The target was the bacterial UPF0235 protein SMC1_03020, with the sequence: MRISVRVIPGSSRSDVEPGDPWRVHVHARPAEGKANEELLQILSRHFGVARSAVRILRGHASRSKTVEIGLEDTAMAEDTR

The starting binder was a 119-residue nanobody (VHH), numbered here sequentially along its chain: QVQLVESGGGLVQAGGSLRLSCAASGSILSDYVMGWYRQAPGKQRELVAAIFLHGYTAYADSVKGRFTISRDNAKNTVYLQMNSLKPGDTAVYYCNLRQIIDDDVPSYWGQGTQVTVSS

Folding the sequences together gives this model.
């Protein structure tokens, strides 16, 4: 699943607003260099997936990003035995 | 520890409807995601529908417009309304709950409920 994201930095709270684009509020400011890590943690929490299932595909240095969410991969691996 | 109990499966004619329920009990924390997966014989288990934090929903392309997921937070219960059923929807349907605890996302599964759609 791929979504377009607009990062809202310097927010007093972490929050996720579904839409096109998804608006994701992060505490980190862009100049602090941690906004991407916070974004991935927020999205992995919102979708209930492992952190490794959330990846930035485009816009690593931009507030406007394309993000991939792996909804089918990580939850199923433990049952394949 | 969380326990999930599915109900509402059964045999139905093509074009018919069923409503699945999944009740969660046990040590349920405030932030969790619930969904439905299905597995037909000889196939991999696939996502059918999920309801995320803040009420956002996602569906498999094969069920969009026919299936609706909903949640009753007061009862920790998720529902799957299945309309316009097709023989290809025949599978065991599993309820899933993912509990979000800081950096950990433990996953819980129900035992499954059989849905059989006859032509």
């Amino acid at each position: 699943m791929r979504i377009s994201v607009r990062v809202i930095p310097g927010s007093s709270r972490s929050d996720v607003e579904p839409g096109d684009p998804w608006r994701v509020h992060v505490h980190a400011r862009p100049a602090e260099g941690k906004a991407n890590e916070e974004l991935l943690q927020i999205l992995s929490r919102h979708f209930g997936v492992a952190r490794s299932a959330v990846r930035i595909l485009r816009g690593h240095a931009s507030r406007s990003k394309t993000v991939e969410i792996g909804l089918e991969d990580t939850a199923m691996a433990e049952d394949t035995r | 520890q969380v326990q999930l109990v599915e109900s509402g499966g059964g045999l139905v004619q093509a074009g018919g409807s069923l409503r699945l329920s999944c009740a969660a009990s046990g040590s349920i924390l405030s932030d969790y995601v619930m969904g439905w997966y299905r597995q037909a014989p000889g196939k991999q288990r696939e996502l059918v529908a999920a309801i995320f934090l803040h009420g956002y929903t996602a569906y498999a392309d094969s069920v969009k417009g026919r299936f609706t997921i909903s949640r009753d937070n007061a009862k920790n219960t998720v529902y799957l309304q299945m309309n316009s059923l097709k023989p290809g929807d025949t599978a065991v349907y599993y309820c899933n709950l993912r509990q979000i605890i800081d950096d950990d996302v433990p996953s819980y599964w129900g035992q499954g409920t059989q849905v059989t759609v006859s032509s």

The site centered on the end of a target helix, Arg45 to Phe47, and the loop residue Gly48. The binder's CDR2 lay against His46, Phe47 and neighboring Pro18 and Trp22, while CDR1 and CDR3 met Arg45 and Gly48. Its framework covered a second helical stretch around target Leu71 and Ala75. All structures and binding outcomes described here came from computation, not experiment. Each candidate was made from, and compared with, the incumbent, the best design up to that point.

The first candidate, A58F in CDR2, was predicted to be tolerated, with no clear gain. Ala58 had made no steady contact, whereas Phe58 reached target Met1, but framework Trp109 lost its contact with target Met76. The two changes may have offset each other, and the starting design remained the incumbent.

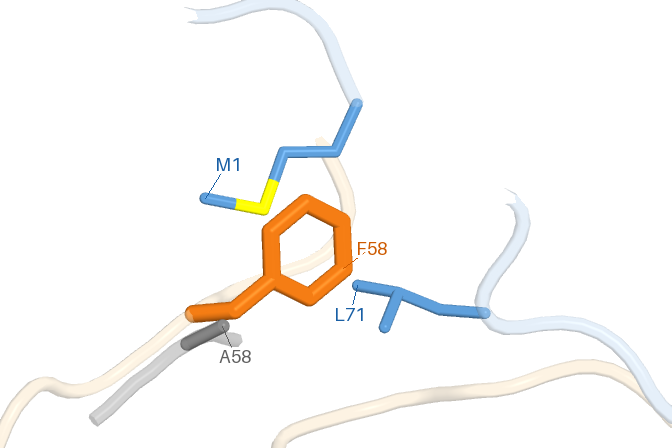
A58F near target Met1 and Leu71, with the old side chain in gray, the new one in orange and target residues in blue. These views use one predicted model apiece and draw its polar contacts as dashes; the text counts only contacts that most of the models share.

H54S, also in CDR2, was expected to enhance affinity and became the incumbent. His54 had simply rested against target His46. Ser54 hydrogen-bonded to that residue through both backbone and side chain and also touched target Pro18. The pose shifted, bringing binder Val33 onto target Phe47 and binder Ile100 onto target Val49, while binder Val105 left target Gly48. A small hydroxyl side chain probably let the loop settle closer.

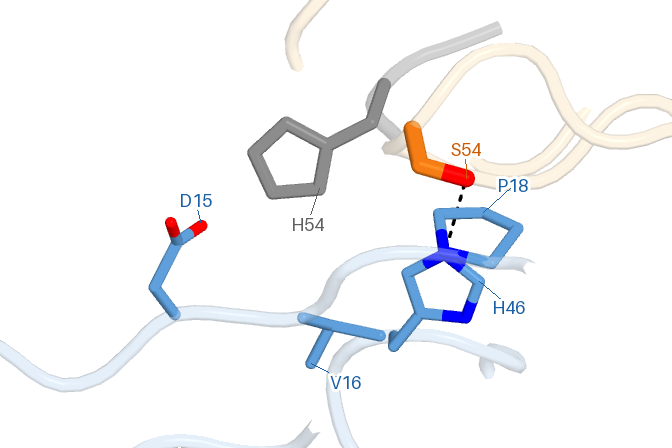
H54S with target Asp15, Val16, Pro18 and His46.

With I100V and S107Q together in CDR3, predicted affinity increased greatly, and both were carried forward. Val100 still covered target Arg45 and Gly48 but no longer reached Val49. Ser107 had grazed target Asp79, Gln107 had no steady partner, and binder Arg98 lost a hydrogen bond to the target's Phe47 backbone. These losses did not explain the gain, and neither mutation could be credited alone.

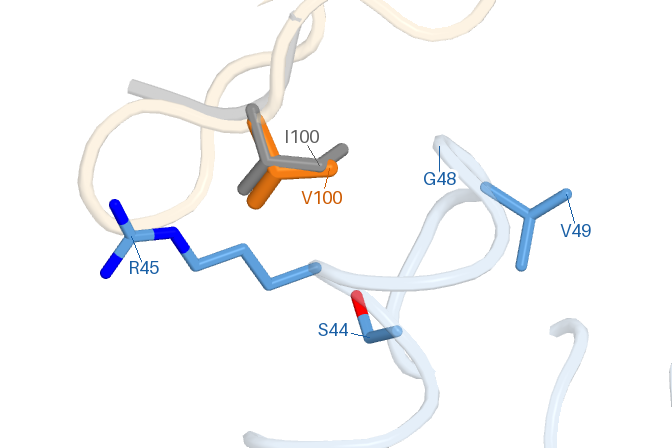
I100V with target Ser44, Arg45, Gly48 and Val49.

The pair Y56F and V100T was strongly disfavored by the calculation and was discarded. No reliable complex emerged. In the incumbent, Tyr56 lay against target Met1, Pro18 and Trp22, and Val100 against target Arg45 and Gly48. One mutation removed a hydroxyl and the other put one in place of a packing methyl group; either could have been responsible.

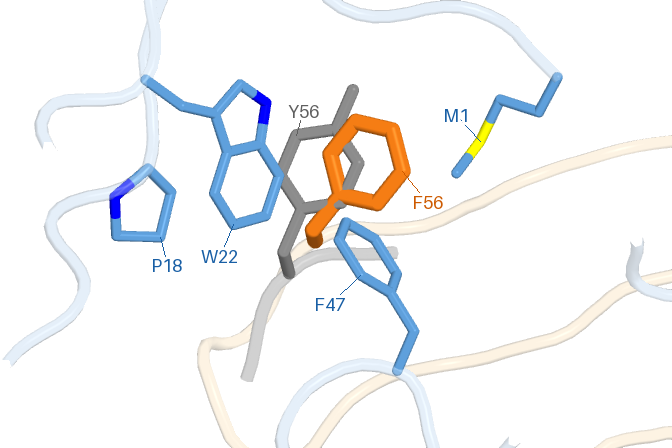
Y56F with target Met1, Pro18, Trp22 and Phe47.

A58F, applied to the current incumbent, was superior by the score and was retained. Where alanine had no steady partner, the ring now touched both Met1 and Leu71 of the target. The pose shifted, binder Tyr37 and Arg98 met target Thr74, and Arg98 regained its bond to the target's Phe47 backbone. The value of this mutation apparently depended on the changes made since its first appearance.

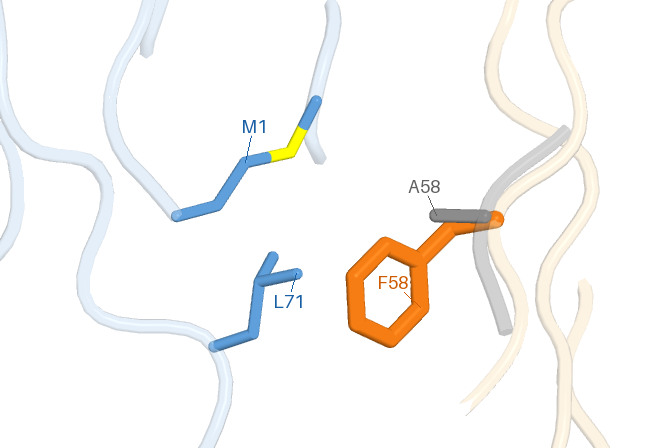
A58F with target Met1 and Leu71.

Combining L53Y with V100L was predicted to be severely damaging, and the incumbent stood. The binder could not be placed with confidence. Leu53 in CDR2 had packed against target Arg45 and His46 and shared a backbone hydrogen bond with His46, while Val100 had covered target Arg45 and Gly48. Both replacements added bulk at the helix end, so crowding was plausible, though their effects were not separated.

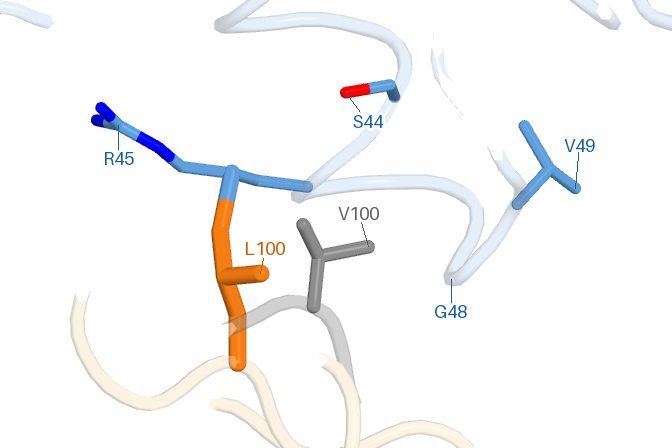
V100L with target Ser44, Arg45, Gly48 and Val49.

Y56L alone was expected to reduce affinity sharply and was not kept. Tyrosine had spanned target Met1, Pro18 and Trp22, but leucine reached only Trp22. In CDR3, Pro106 and Gln107 also lost their hold on target Thr80. A broad aromatic ring probably covered this proline and tryptophan surface better than a shorter, branched side chain could.

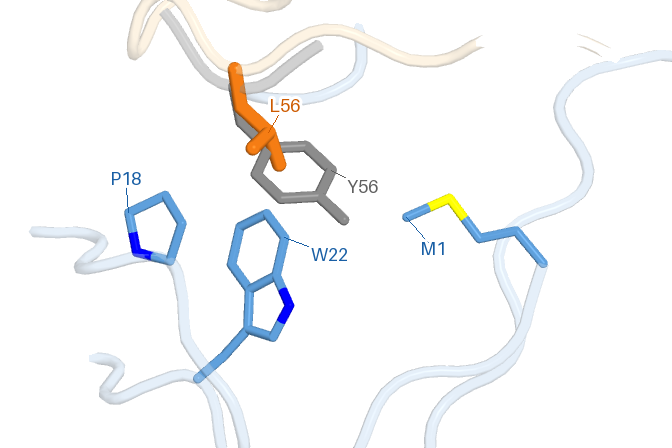
Y56L with target Met1, Pro18 and Trp22.

For V105F in CDR3, predicted affinity decreased steeply, so valine stayed. Val105 had touched only target Ala50, whereas Phe105 also spread over Ser44, Arg45, Gly48 and Val49. However, the pose shifted: binder Val33 came away from target Phe47 and Gly48, and binder Arg98 stopped packing against Gly48. The ring seemed to gain its own contacts by displacing more useful ones.

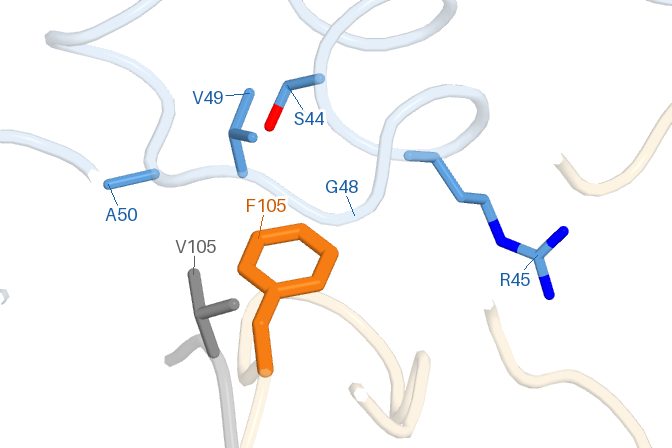
V105F with target Ser44, Arg45, Gly48, Val49 and Ala50.

S54I was far inferior by the score and was dropped. Isoleucine still touched target Pro18 and His46 and added Trp22, but serine's hydrogen bonds to His46 disappeared. Binder Phe52, Tyr37 and Pro106 also lost contact with target His46, Thr74 and Thr80, respectively. As with the original histidine, nonpolar contact alone appeared to be a poor substitute for hydrogen bonding here.

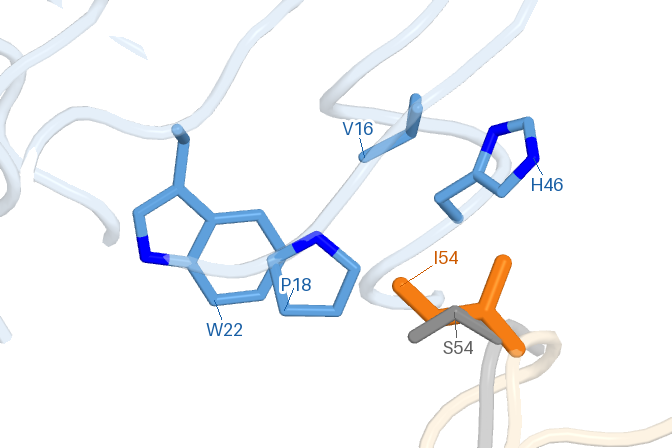
S54I with target Val16, Pro18, Trp22 and His46.

P106F with Q107S, which restored the original serine, was predicted to be advantageous and gave a new incumbent. Phe106 lay against target Thr80 as proline had, and Ser107 kept glutamine's backbone hydrogen bonds to the same residue. The binder's framework Arg45 gained a hydrogen bond to the target's Ala75 backbone. Removing proline may have eased the geometry of CDR3, but neither mutation was tested alone.

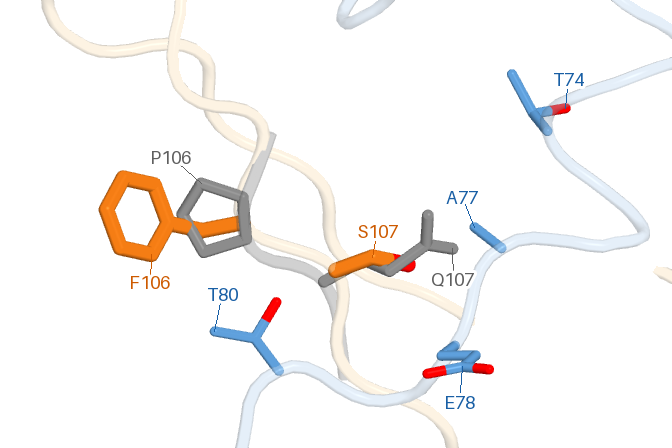
P106F and Q107S with target Thr74, Ala77, Glu78 and Thr80.

S54T and F58Y together left predicted affinity about level, and neither was adopted. Thr54 kept a side-chain hydrogen bond to target His46, lost the backbone one and added contact with target Val16. Tyr58 touched target Met1 as well as Leu71, the only remaining partner of Phe58. Threonine's hydroxyl probably explained why it was accommodated where the likewise branched isoleucine was not.

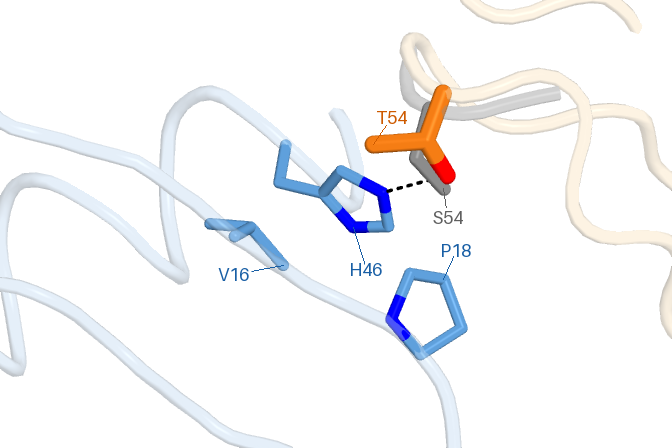
S54T with target Val16, Pro18 and His46.

When F52W accompanied S54T, the calculation heavily disfavored the candidate, and it was set aside. No dependable binding pose was found. Phe52 had sat among target His46, Phe47 and Leu71, near the hydrogen bonds from Ser54 to His46. Because S54T had been tolerated in the previous pairing, the larger tryptophan ring was the likelier cause, perhaps by overfilling that space.

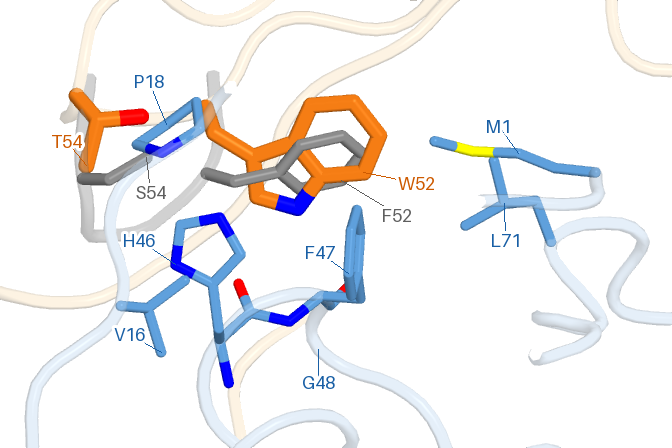
F52W and S54T with target Met1, Val16, Pro18, His46, Phe47, Gly48 and Leu71.

F106L was roughly equivalent by the score, so the incumbent was unchanged. Leucine rested on target Thr80 just as phenylalanine had, suggesting that this contact did not require an aromatic ring.

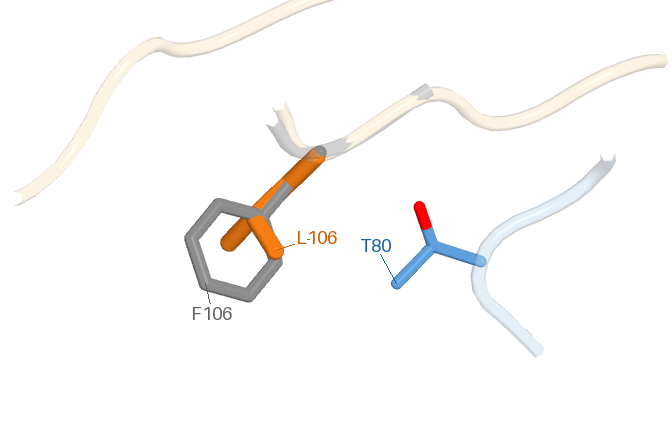
F106L with target Thr80.

F58K was predicted to be tolerated but did not displace the incumbent. Lysine retained phenylalanine's contact with target Leu71 and also reached Met1, presumably through its hydrocarbon stem. Since phenylalanine, tyrosine and lysine performed alike, reach seemed to matter more here than aromaticity or charge.

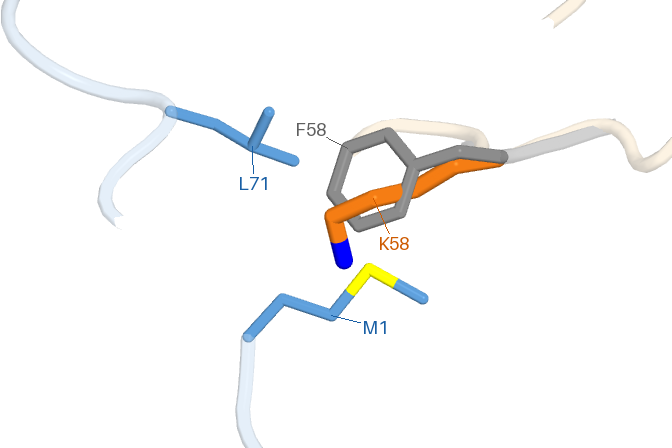
F58K with target Met1 and Leu71.

D103S with S107H was expected to change affinity little and was not carried forward. Ser103 gave up the salt bridge from Asp103 to target Arg51. His107 preserved the backbone bonds to target Thr80 and added packing against Thr74 and Ala77. Elsewhere, binder Phe58 and Val105 gained target Met1 and Val49, respectively, while binder Tyr108 lost target Thr80. Either the salt bridge contributed little or the new contacts compensated for it.

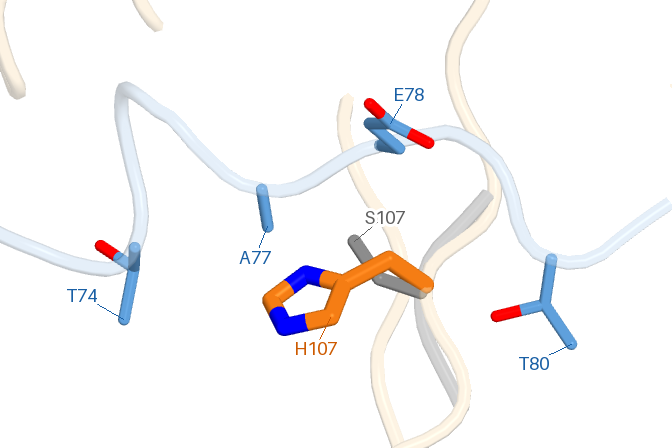
S107H with target Thr74, Ala77, Glu78 and Thr80.

R98F plus V100L produced a large decrease in predicted affinity, and both were rejected. The modelled complex was too uncertain to interpret. Arg98 had hydrogen-bonded to the target's Gly48 backbone and leaned on Thr74, while Val100 had fitted against target Ser44, Arg45 and Gly48. A phenylalanine side chain could not supply that bond, and leucine may have fitted poorly, as it had also appeared in an earlier unplaced candidate.

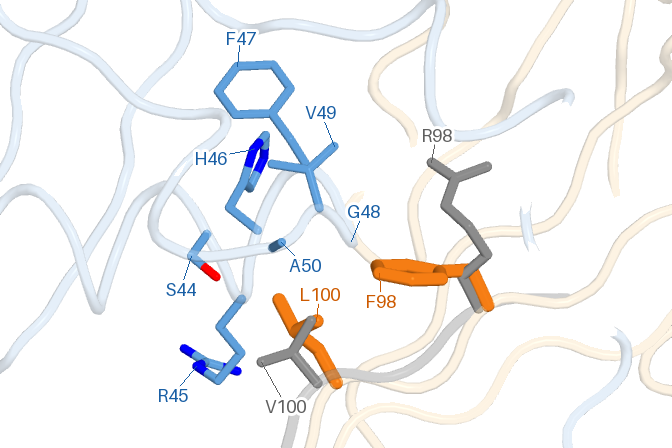
R98F and V100L, laid onto the earlier design's pose, with target Ser44 through Ala50.

R98I with S107A was predicted to be highly damaging, leaving the incumbent in place. Again no credible pose resulted. Isoleucine could not reproduce the bond from Arg98 to the target's Gly48 backbone, whereas alanine could in principle keep the backbone bonds from position 107 to target Thr80. Loss of arginine was therefore the more probable cause, although it was never isolated.

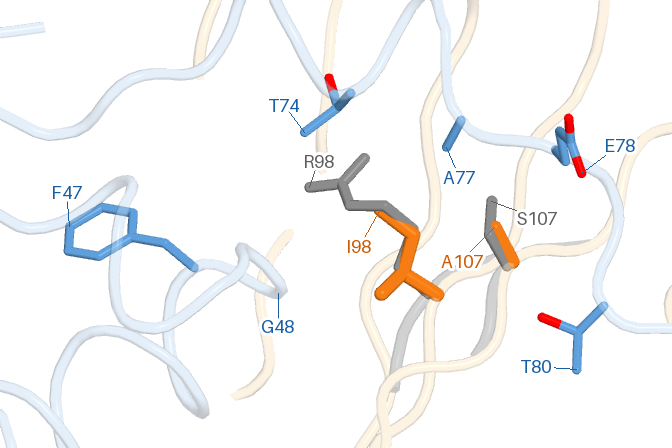
R98I and S107A, laid onto the earlier design's pose, with target Phe47, Gly48, Thr74, Ala77, Glu78 and Thr80.

The best design overall carried H54S, A58F, I100V and P106F. It had a confidently modelled interface and was far superior to the start by the score. Its sequence was: QVQLVESGGGLVQAGGSLRLSCAASGSILSDYVMGWYRQAPGKQRELVAAIFLSGYTFYADSVKGRFTISRDNAKNTVYLQMNSLKPGDTAVYYCNLRQVIDDDVFSYWGQGTQVTVSS

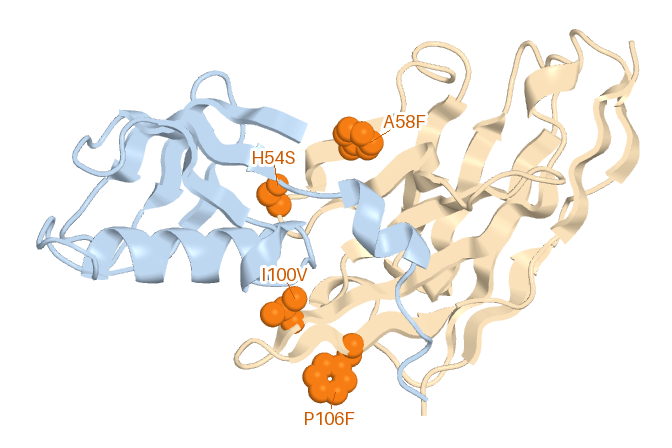
The final complex, with the target in pale blue, the binder in pale orange and side chains that differ from the start as orange spheres.

Taken together, the predictions favored a close fit around the target's helix end. In CDR2, they favored a small hydroxyl side chain at position 54 to hydrogen-bond with target His46, tyrosine at 56 across target Pro18 and Trp22, and a side chain at 58 long enough to reach target Leu71. In CDR3, they favored a compact valine at 105 and, on evidence from paired mutations only, valine at 100 and arginine at 98, bonded to the target's Gly48 backbone. Binder positions 106 and 107 held target Thr80 and accepted some variety, the latter bonding through its backbone, while framework Tyr37, Arg45 and Trp109 covered the target's Thr74 to Ala75 region.

The calculations argued against isoleucine at binder position 54, leucine at 56 and phenylalanine at 105. Less directly, they disfavored enlarging Phe52, Leu53 or Val100, and making position 98 nonpolar. Added contact was not expected to help when it cost the hydrogen bonds to target His46 or the packing around target Phe47 and Gly48.